Minibinder variants against a DUF6879 domain-containing protein

The surface this binder covers on its target, a DUF6879 domain-containing protein from Pseudonocardiaceae, is mostly helical. It includes an alanine-rich helix midway along the chain and a stretch near the C-terminus where nonpolar and charged side chains sit together. The 94-residue minibinder meets it with helices 2, 4 and 5 and a loop.

Target sequence: MSTWVLPGAEFEELLRSFRHRAWRWECQGTYRQPAEAEPWRRWRAGEPDDLTWLRPWLDEVATATRAGRIFSRVRVFRDPPTEYQRWQLDVSPANIAAGEDLRVLTQVEADALGLPARDFWLFDETKVALMHFENQRFAGTEIIASPGEVNRYRAWRDIAYDHAIPLMVYLHDLTQRSR

Starting binder: MSKEVKELVEIIKELKEAKTKEEKKKAYEKFEEAVEKAMKDEKAKKALVELLKSLKGKVPPTYRAEADDVIENPEAYPAKAAQVLVMEGLIELV

A model of the two together, with the target as the first chain:
Amino acid sequence: MSTWVLPGAEFEELLRSFRHRAWRWECQGTYRQPAEAEPWRRWRAGEPDDLTWLRPWLDEVATATRAGRIFSRVRVFRDPPTEYQRWQLDVSPANIAAGEDLRVLTQVEADALGLPARDFWLFDETKVALMHFENQRFAGTEIIASPGEVNRYRAWRDIAYDHAIPLMVYLHDLTQRSR
Amino acid sequence: MSKEVKELVEIIKELKEAKTKEEKKKAYEKFEEAVEKAMKDEKAKKALVELLKSLKGKVPPTYRAEADDVIENPEAYPAKAAQVLVMEGLIELV
């Protein structure tokens, strides 16, 4: 039976306590997180965003990066990107500037590679937090630490990461194509 | 223009001219390494900061506060901060 970790402080401790690498498979087209509601509204209204709402996360990433701890992820983008994903593209350079290693696969590529349709974190090669969403909102994680099961997630990470391109490259390719 | 700045400009040209996924990844990695190397050398770092100052008007408004922060105190930020900001500025000029 797997351990369940709730959203909030318990999950945030997983993100702070890894020693070497935290890797995320991010494969939903849209997420509804409470902290994103007002900045998402502003973005859709064309209003300026100084990223104050994101600063605590960016500071955490920068601290980890200076200590040699790596946050990395692959995002699966629809073609064309969803409205939420277009917003992510406007924001993501700030995440990269703080030290995140962000890469992209398209949905077609992810499907062709047989990659999973559920989000997860892989911590330090030894622990998976398999994510659960209800109405697109993060609802908690199942912790997987059995070496055999973790190895399957590590194999998926290797395939995804090897085939993904840097987000900054994807972003500039997308703008060139829409000319 | 310093040797390091000229190298960064040439890598951005390479990135924009690249046709294949592999070529684009390779050019991006070159840029990443070049910025990281520049940030470890005081003369090159100073040249990079001066470049960022000249590029600030080309950096998207969303990131201009970060550009000011890196310009003012480059030691407080990961090399990737300079990388993103210089790339965003240069991509418009090349």

The structures here are models, and every outcome is predicted from them rather than measured. Each step is compared with the working design, the best so far, which at first is the starting binder.

We begin with E88T in binder helix 5, which is predicted to be neutral. The glutamate rests against target M168, while the shorter threonine only grazes it, so that contact seems to contribute little. The working design keeps E88.

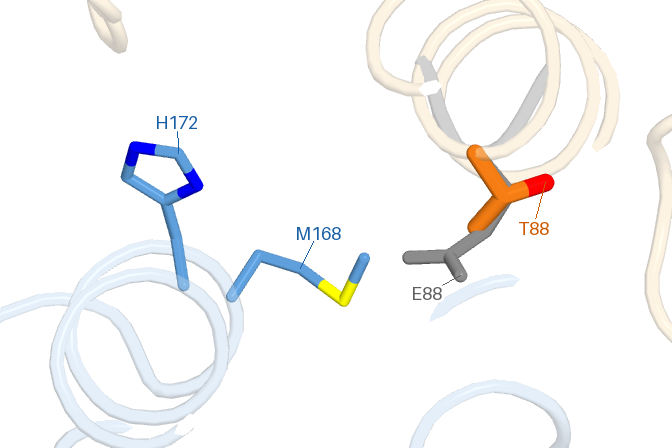
E88T beside target M168 and H172, with the old side chain in gray, the new one in orange and target residues in blue. In every panel, a dashed line is a polar contact in that particular model; a bond that most other predictions lack is treated as absent in the text.

With Y28V in helix 2, computed binding goes down sharply. The tyrosine lies across target P166, M168 and V169, a nonpolar patch suited to a broad ring. Valine probably cannot span it, and the variant has no reliable placement on the target.

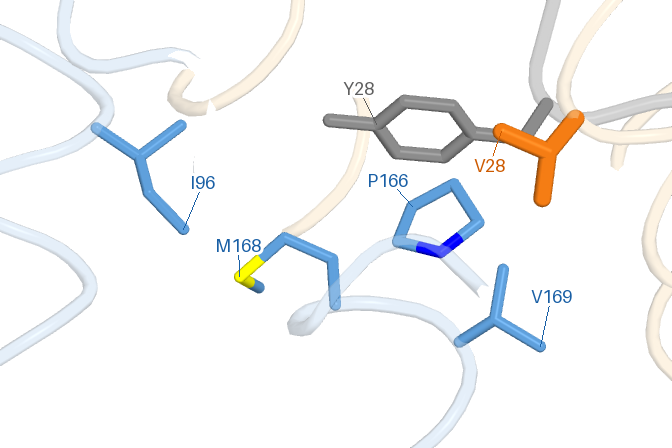
Y28V with target I96, P166, M168 and V169.

Y28L together with the loop mutation A76V is predicted to be strongly deleterious. The pair removes the ring and adds bulk where the binder's backbone hydrogen-bonds to target R66. The modeled complex is too uncertain to show new contacts, and either mutation could contribute.

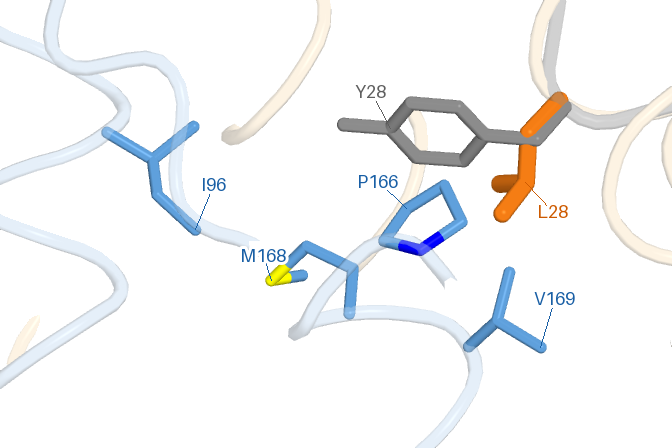
Y28L overlaid on the working design's pose, near target I96, P166, M168 and V169.

Pairing Y28L with P78T is expected to reduce affinity greatly. Binder P78 sits against target T65 and may stiffen its loop as threonine would not. Again there is no dependable pose. The shared Y28L is the natural suspect, although it is never tested alone.

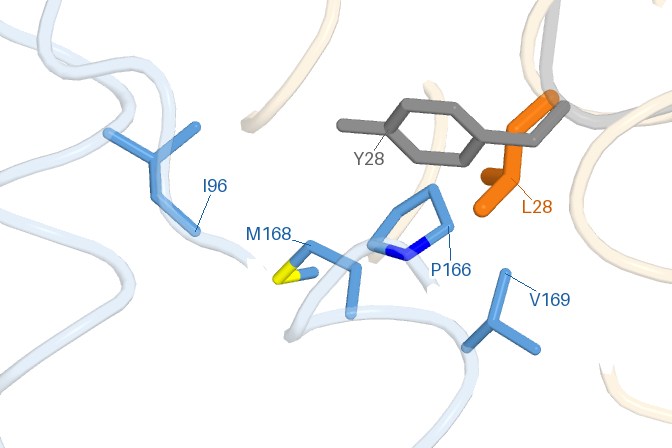
Y28L from the pair with P78T, superimposed on the earlier pose beside target I96, P166, M168 and V169.

Y63L in helix 4 is predicted to be beneficial. The tyrosine touches target L51, P93 and A94 and hydrogen-bonds to the backbone of target D90, whereas leucine keeps only P93 and A94. Lost contacts do not explain a gain, but a compact aliphatic group may fit these small nonpolar residues more comfortably. L63 joins the working design.

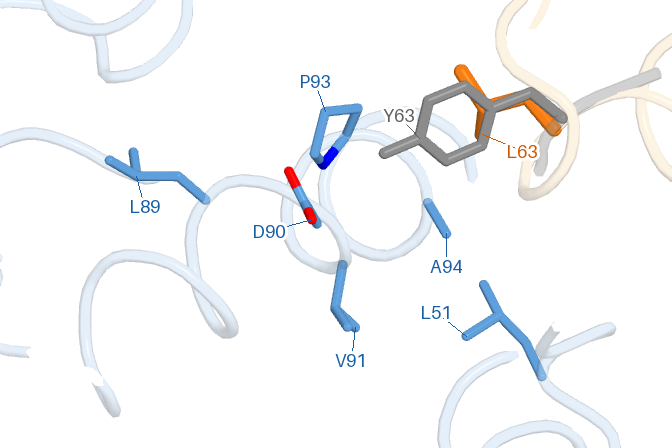
Y63L among target L51, D90, P93 and A94.

Combining A76L with K80L in helix 5 sends computed binding far down. Binder position 76 still just brushes target R66, and L80 meets target I96 and G99 as the lysine does. Next door, however, binder A81 loses its backbone hydrogen bond to target A97, which may account for part of the cost.

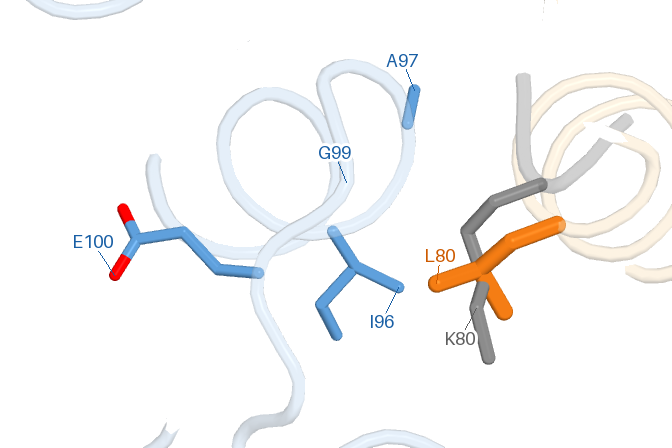
K80L with target I96, A97, G99 and E100.

The next step, L63V with K80Y, is predicted to be harmful. Valine keeps target A94 but lets go of P93. The tyrosine adds contacts with target E100 and D101 and a hydrogen bond to the G99 backbone. The binder also shifts, forming new contacts elsewhere but breaking the salt bridge from its K21 to target E109. The gains apparently do not cover the losses.

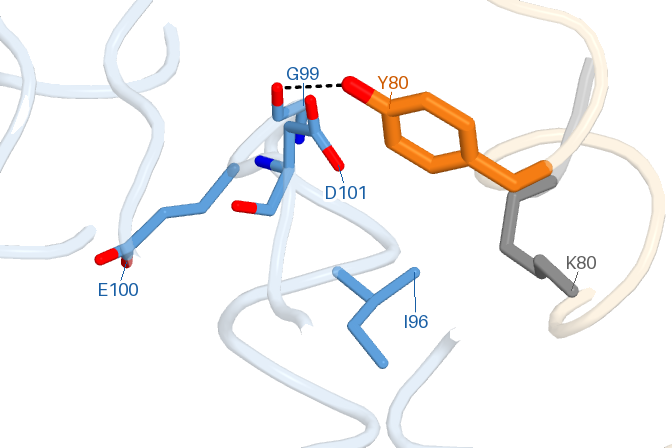
K80Y near target I96, G99, E100 and D101, with the old binder laid onto the new pose.

V84Y in helix 5 is expected to reduce affinity substantially. Valine nestles among target P93, I96 and A97, while tyrosine leaves A97 and reaches target M168. Binder K25 and T62 lose touch with target I165 and L51, respectively, as though the ring were too large to let the binder settle.

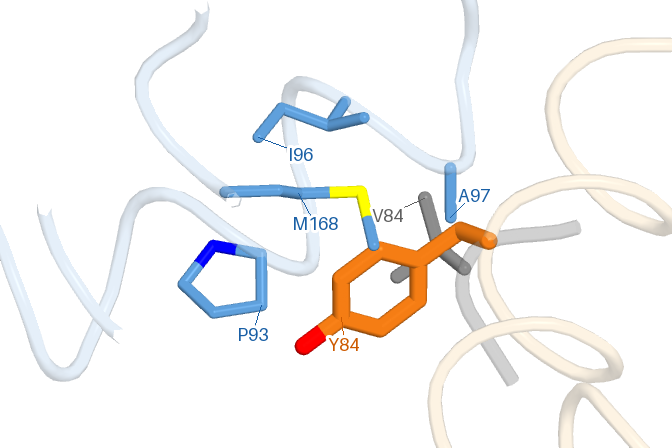
V84Y against target P93, I96, A97 and M168.

Further along that helix, I91L is predicted to be deleterious. Both isomers contact target H172, but that histidine loses its hydrogen bond with binder E88 while picking up a contact with binder K16. The altered branching may change how the histidine is held.

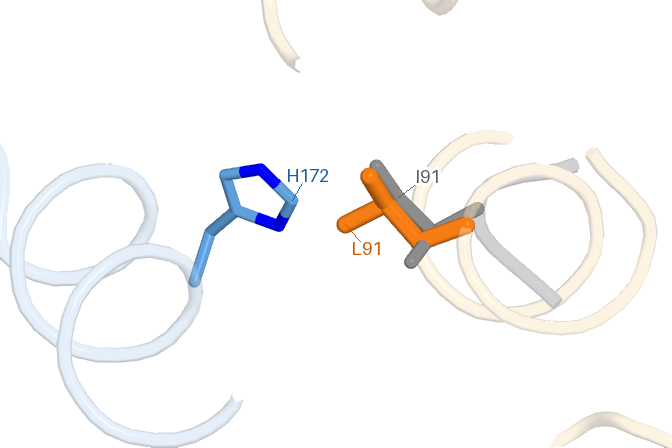
I91L next to target H172.

For V84K, computed binding goes down steeply. The mutation puts a long, charged side chain where valine meets nonpolar target P93, I96 and A97. Burying that charge would probably be costly, though no trustworthy pose emerges to confirm it.

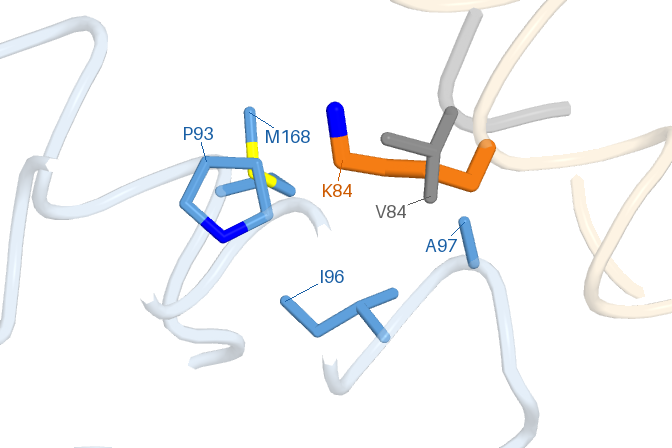
V84K facing target P93, I96, A97 and M168.

Y28K with A81S is predicted to be very harmful. Lysine abandons the tyrosine's patch on target P166, M168 and V169 and lies against H172. Serine stays on target A97 and hydrogen-bonds to the backbone there and at I96. The binder moves, and its K21 again parts from target E109. This fits a need for the ring at binder position 28, although the serine's share is unknown.

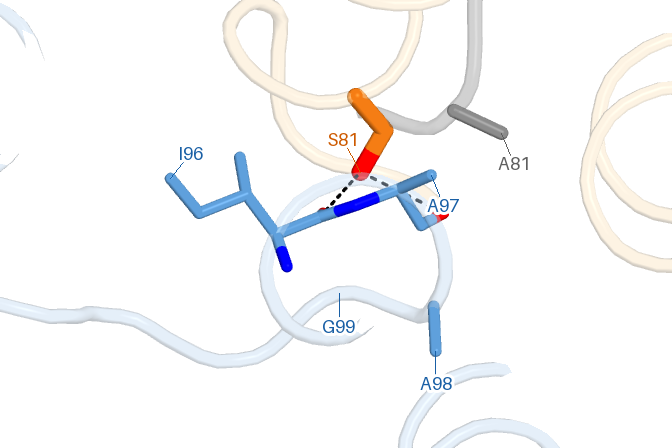
A81S alongside target I96, A97, A98 and G99.

On its own, K80L is expected to reduce affinity by a large margin. Leucine retains target G99 but loses I96, and binder M87 comes away from target M168. This mutation could thus account for the earlier result with A76L. A branched, greasy side chain may sit poorly where the target helix runs into a loop.

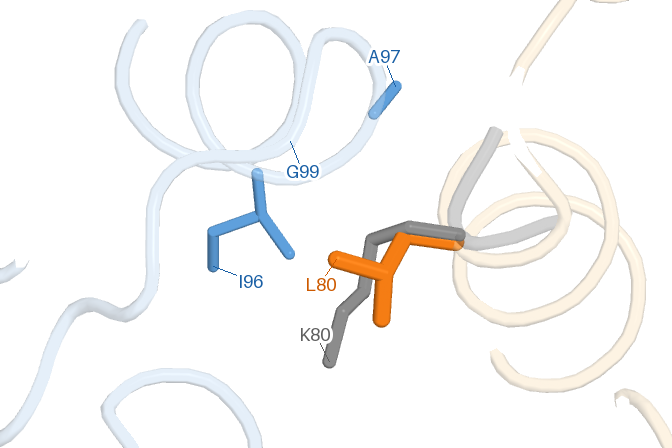
K80L with target I96, A97 and G99.

L63F plus V84A is predicted to be severely deleterious, and the binder's placement becomes uncertain. Both original side chains bear on target P93 and its neighbors. Enlarging one while trimming the other plausibly spoils the fit to that helix, but their effects cannot be separated.

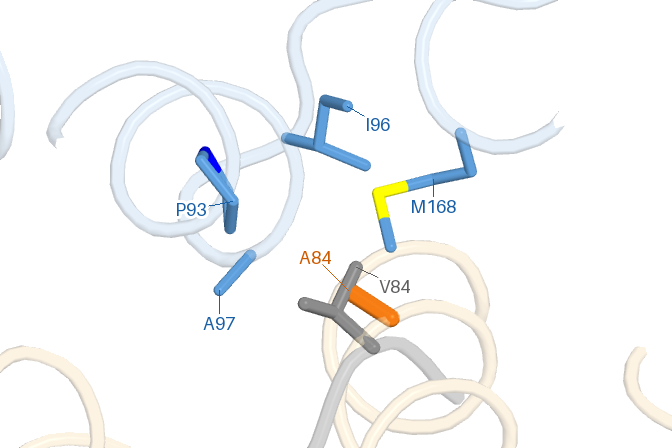
V84A near target P93, I96, A97 and M168.

With E66N and I91F, computed binding goes up. Binder position 66, in helix 4, stays marginal, skimming target A94 before and A97 after. Phenylalanine keeps target H172 and extends to Q176, while binder M87 moves from target M168 to H172. The ring's wider reach is the likelier explanation, though neither mutation is isolated. Both are carried forward.

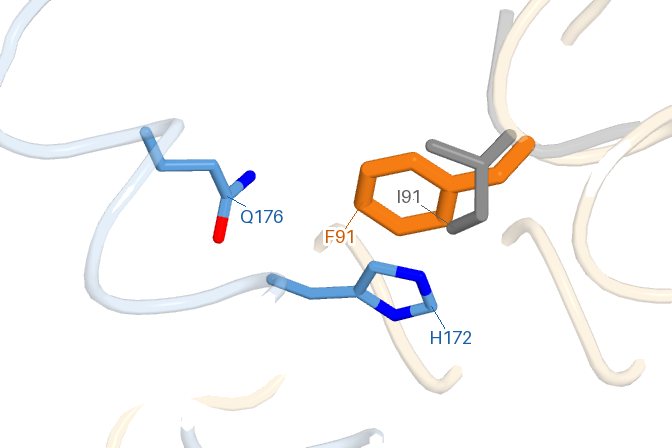
I91F beside target H172 and Q176.

A81L with E92D, both in helix 5, is predicted to be harmful. Aspartate preserves the glutamate's salt bridge to target R179. Leucine still touches target A97, but the backbone hydrogen bond is gone and binder K80 loses target G99. Extra bulk at binder position 81 probably holds the two backbones apart.

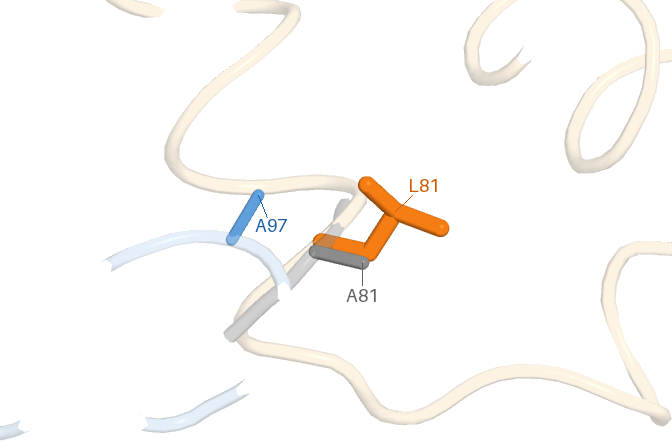
A81L against target A97.

L63S combined with K80L is expected to reduce affinity markedly. Serine offers little nonpolar surface to replace leucine on target P93 and A94, and K80L, by target I96 and G99, is already costly alone. The pose is too doubtful to interpret further.

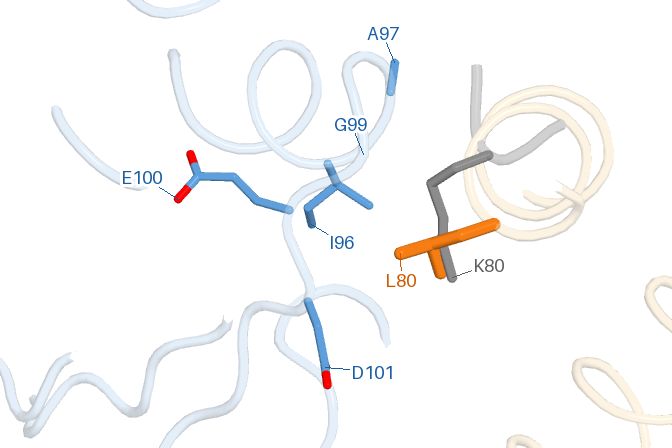
K80L among target I96, A97, G99, E100 and D101.

When T62E in helix 4 accompanies F91L, computed binding goes down a long way. Threonine only skirts target D49, L51 and D90, whereas glutamate leans on L51 and brings its negative charge near D90. Leucine gives up target Q176, and the hydrogen bond from binder E88 to target H172 disappears, as it does with I91L. Repulsion and lost packing may both contribute.

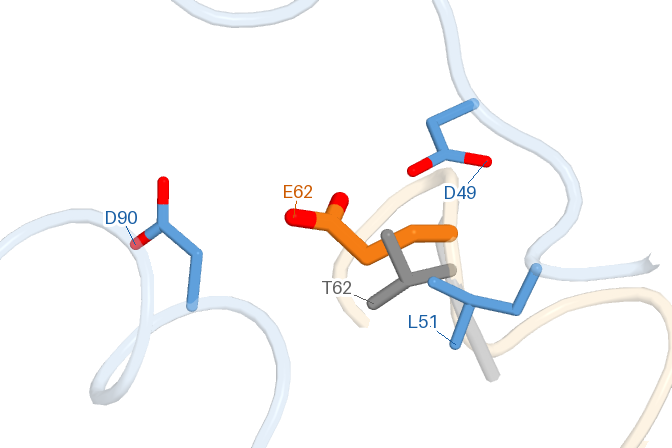
T62E with target D49, L51 and D90.

K80A together with M87F is predicted to be helpful. Alanine has only glancing contact with target I96, A97 and G99, while phenylalanine covers both target M168 and H172, where methionine reaches just H172. The backbone of binder A76 regains its hydrogen bond to target R66, and binder K25 slides from target I165 to P166. The ring may supply the gain, but the alanine could also let the loop settle. Both mutations enter the working design.

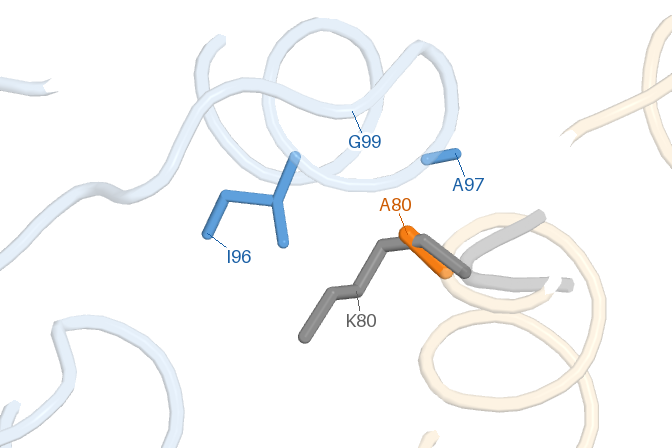
K80A beside target I96, A97 and G99.

That design is the best of the series. It carries Y63L, E66N, K80A, M87F and I91F, its interface is modeled with confidence, and its predicted binding is far better than that of the start.

Final binder: MSKEVKELVEIIKELKEAKTKEEKKKAYEKFEEAVEKAMKDEKAKKALVELLKSLKGKVPPTLRANADDVIENPEAYPAAAAQVLVFEGLFELV

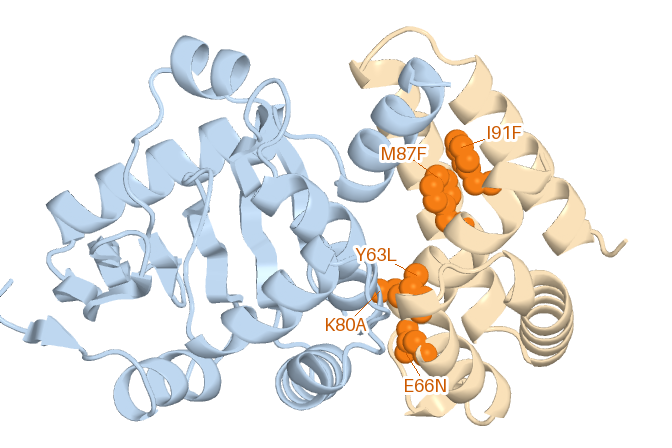
The whole final complex, with the target in pale blue, the binder in pale orange and side chains that differ from the start as orange spheres.

For this target, the predictions favor aromatic rings over the C-terminal stretch: binder Y28 on target P166, M168 and V169, binder F87 across target M168 and H172, and binder F91 on target H172 and Q176. The case for Y28 is firmest, since each phenylalanine arrives with a second mutation. Against the target helix bearing P93, A94, I96 and A97, they favor closely sized aliphatic side chains, with leucine at binder position 63, valine at 84, and alanine at 81, where the two backbones meet. The best design also keeps salt bridges from binder K21 and K24 to target E109 and D173, though neither lysine is varied. Binder position 88 tolerates threonine, and position 80 accepts lysine or, alongside F87, alanine.

In the binder, the predictions argue against removing the ring at 28, placing bulk or charge at 84, and using leucine at 80 or 91. On the weaker evidence of paired mutations, they also disfavor enlarging A81, shrinking L63, and setting an acidic side chain at position 62 next to the target's D90.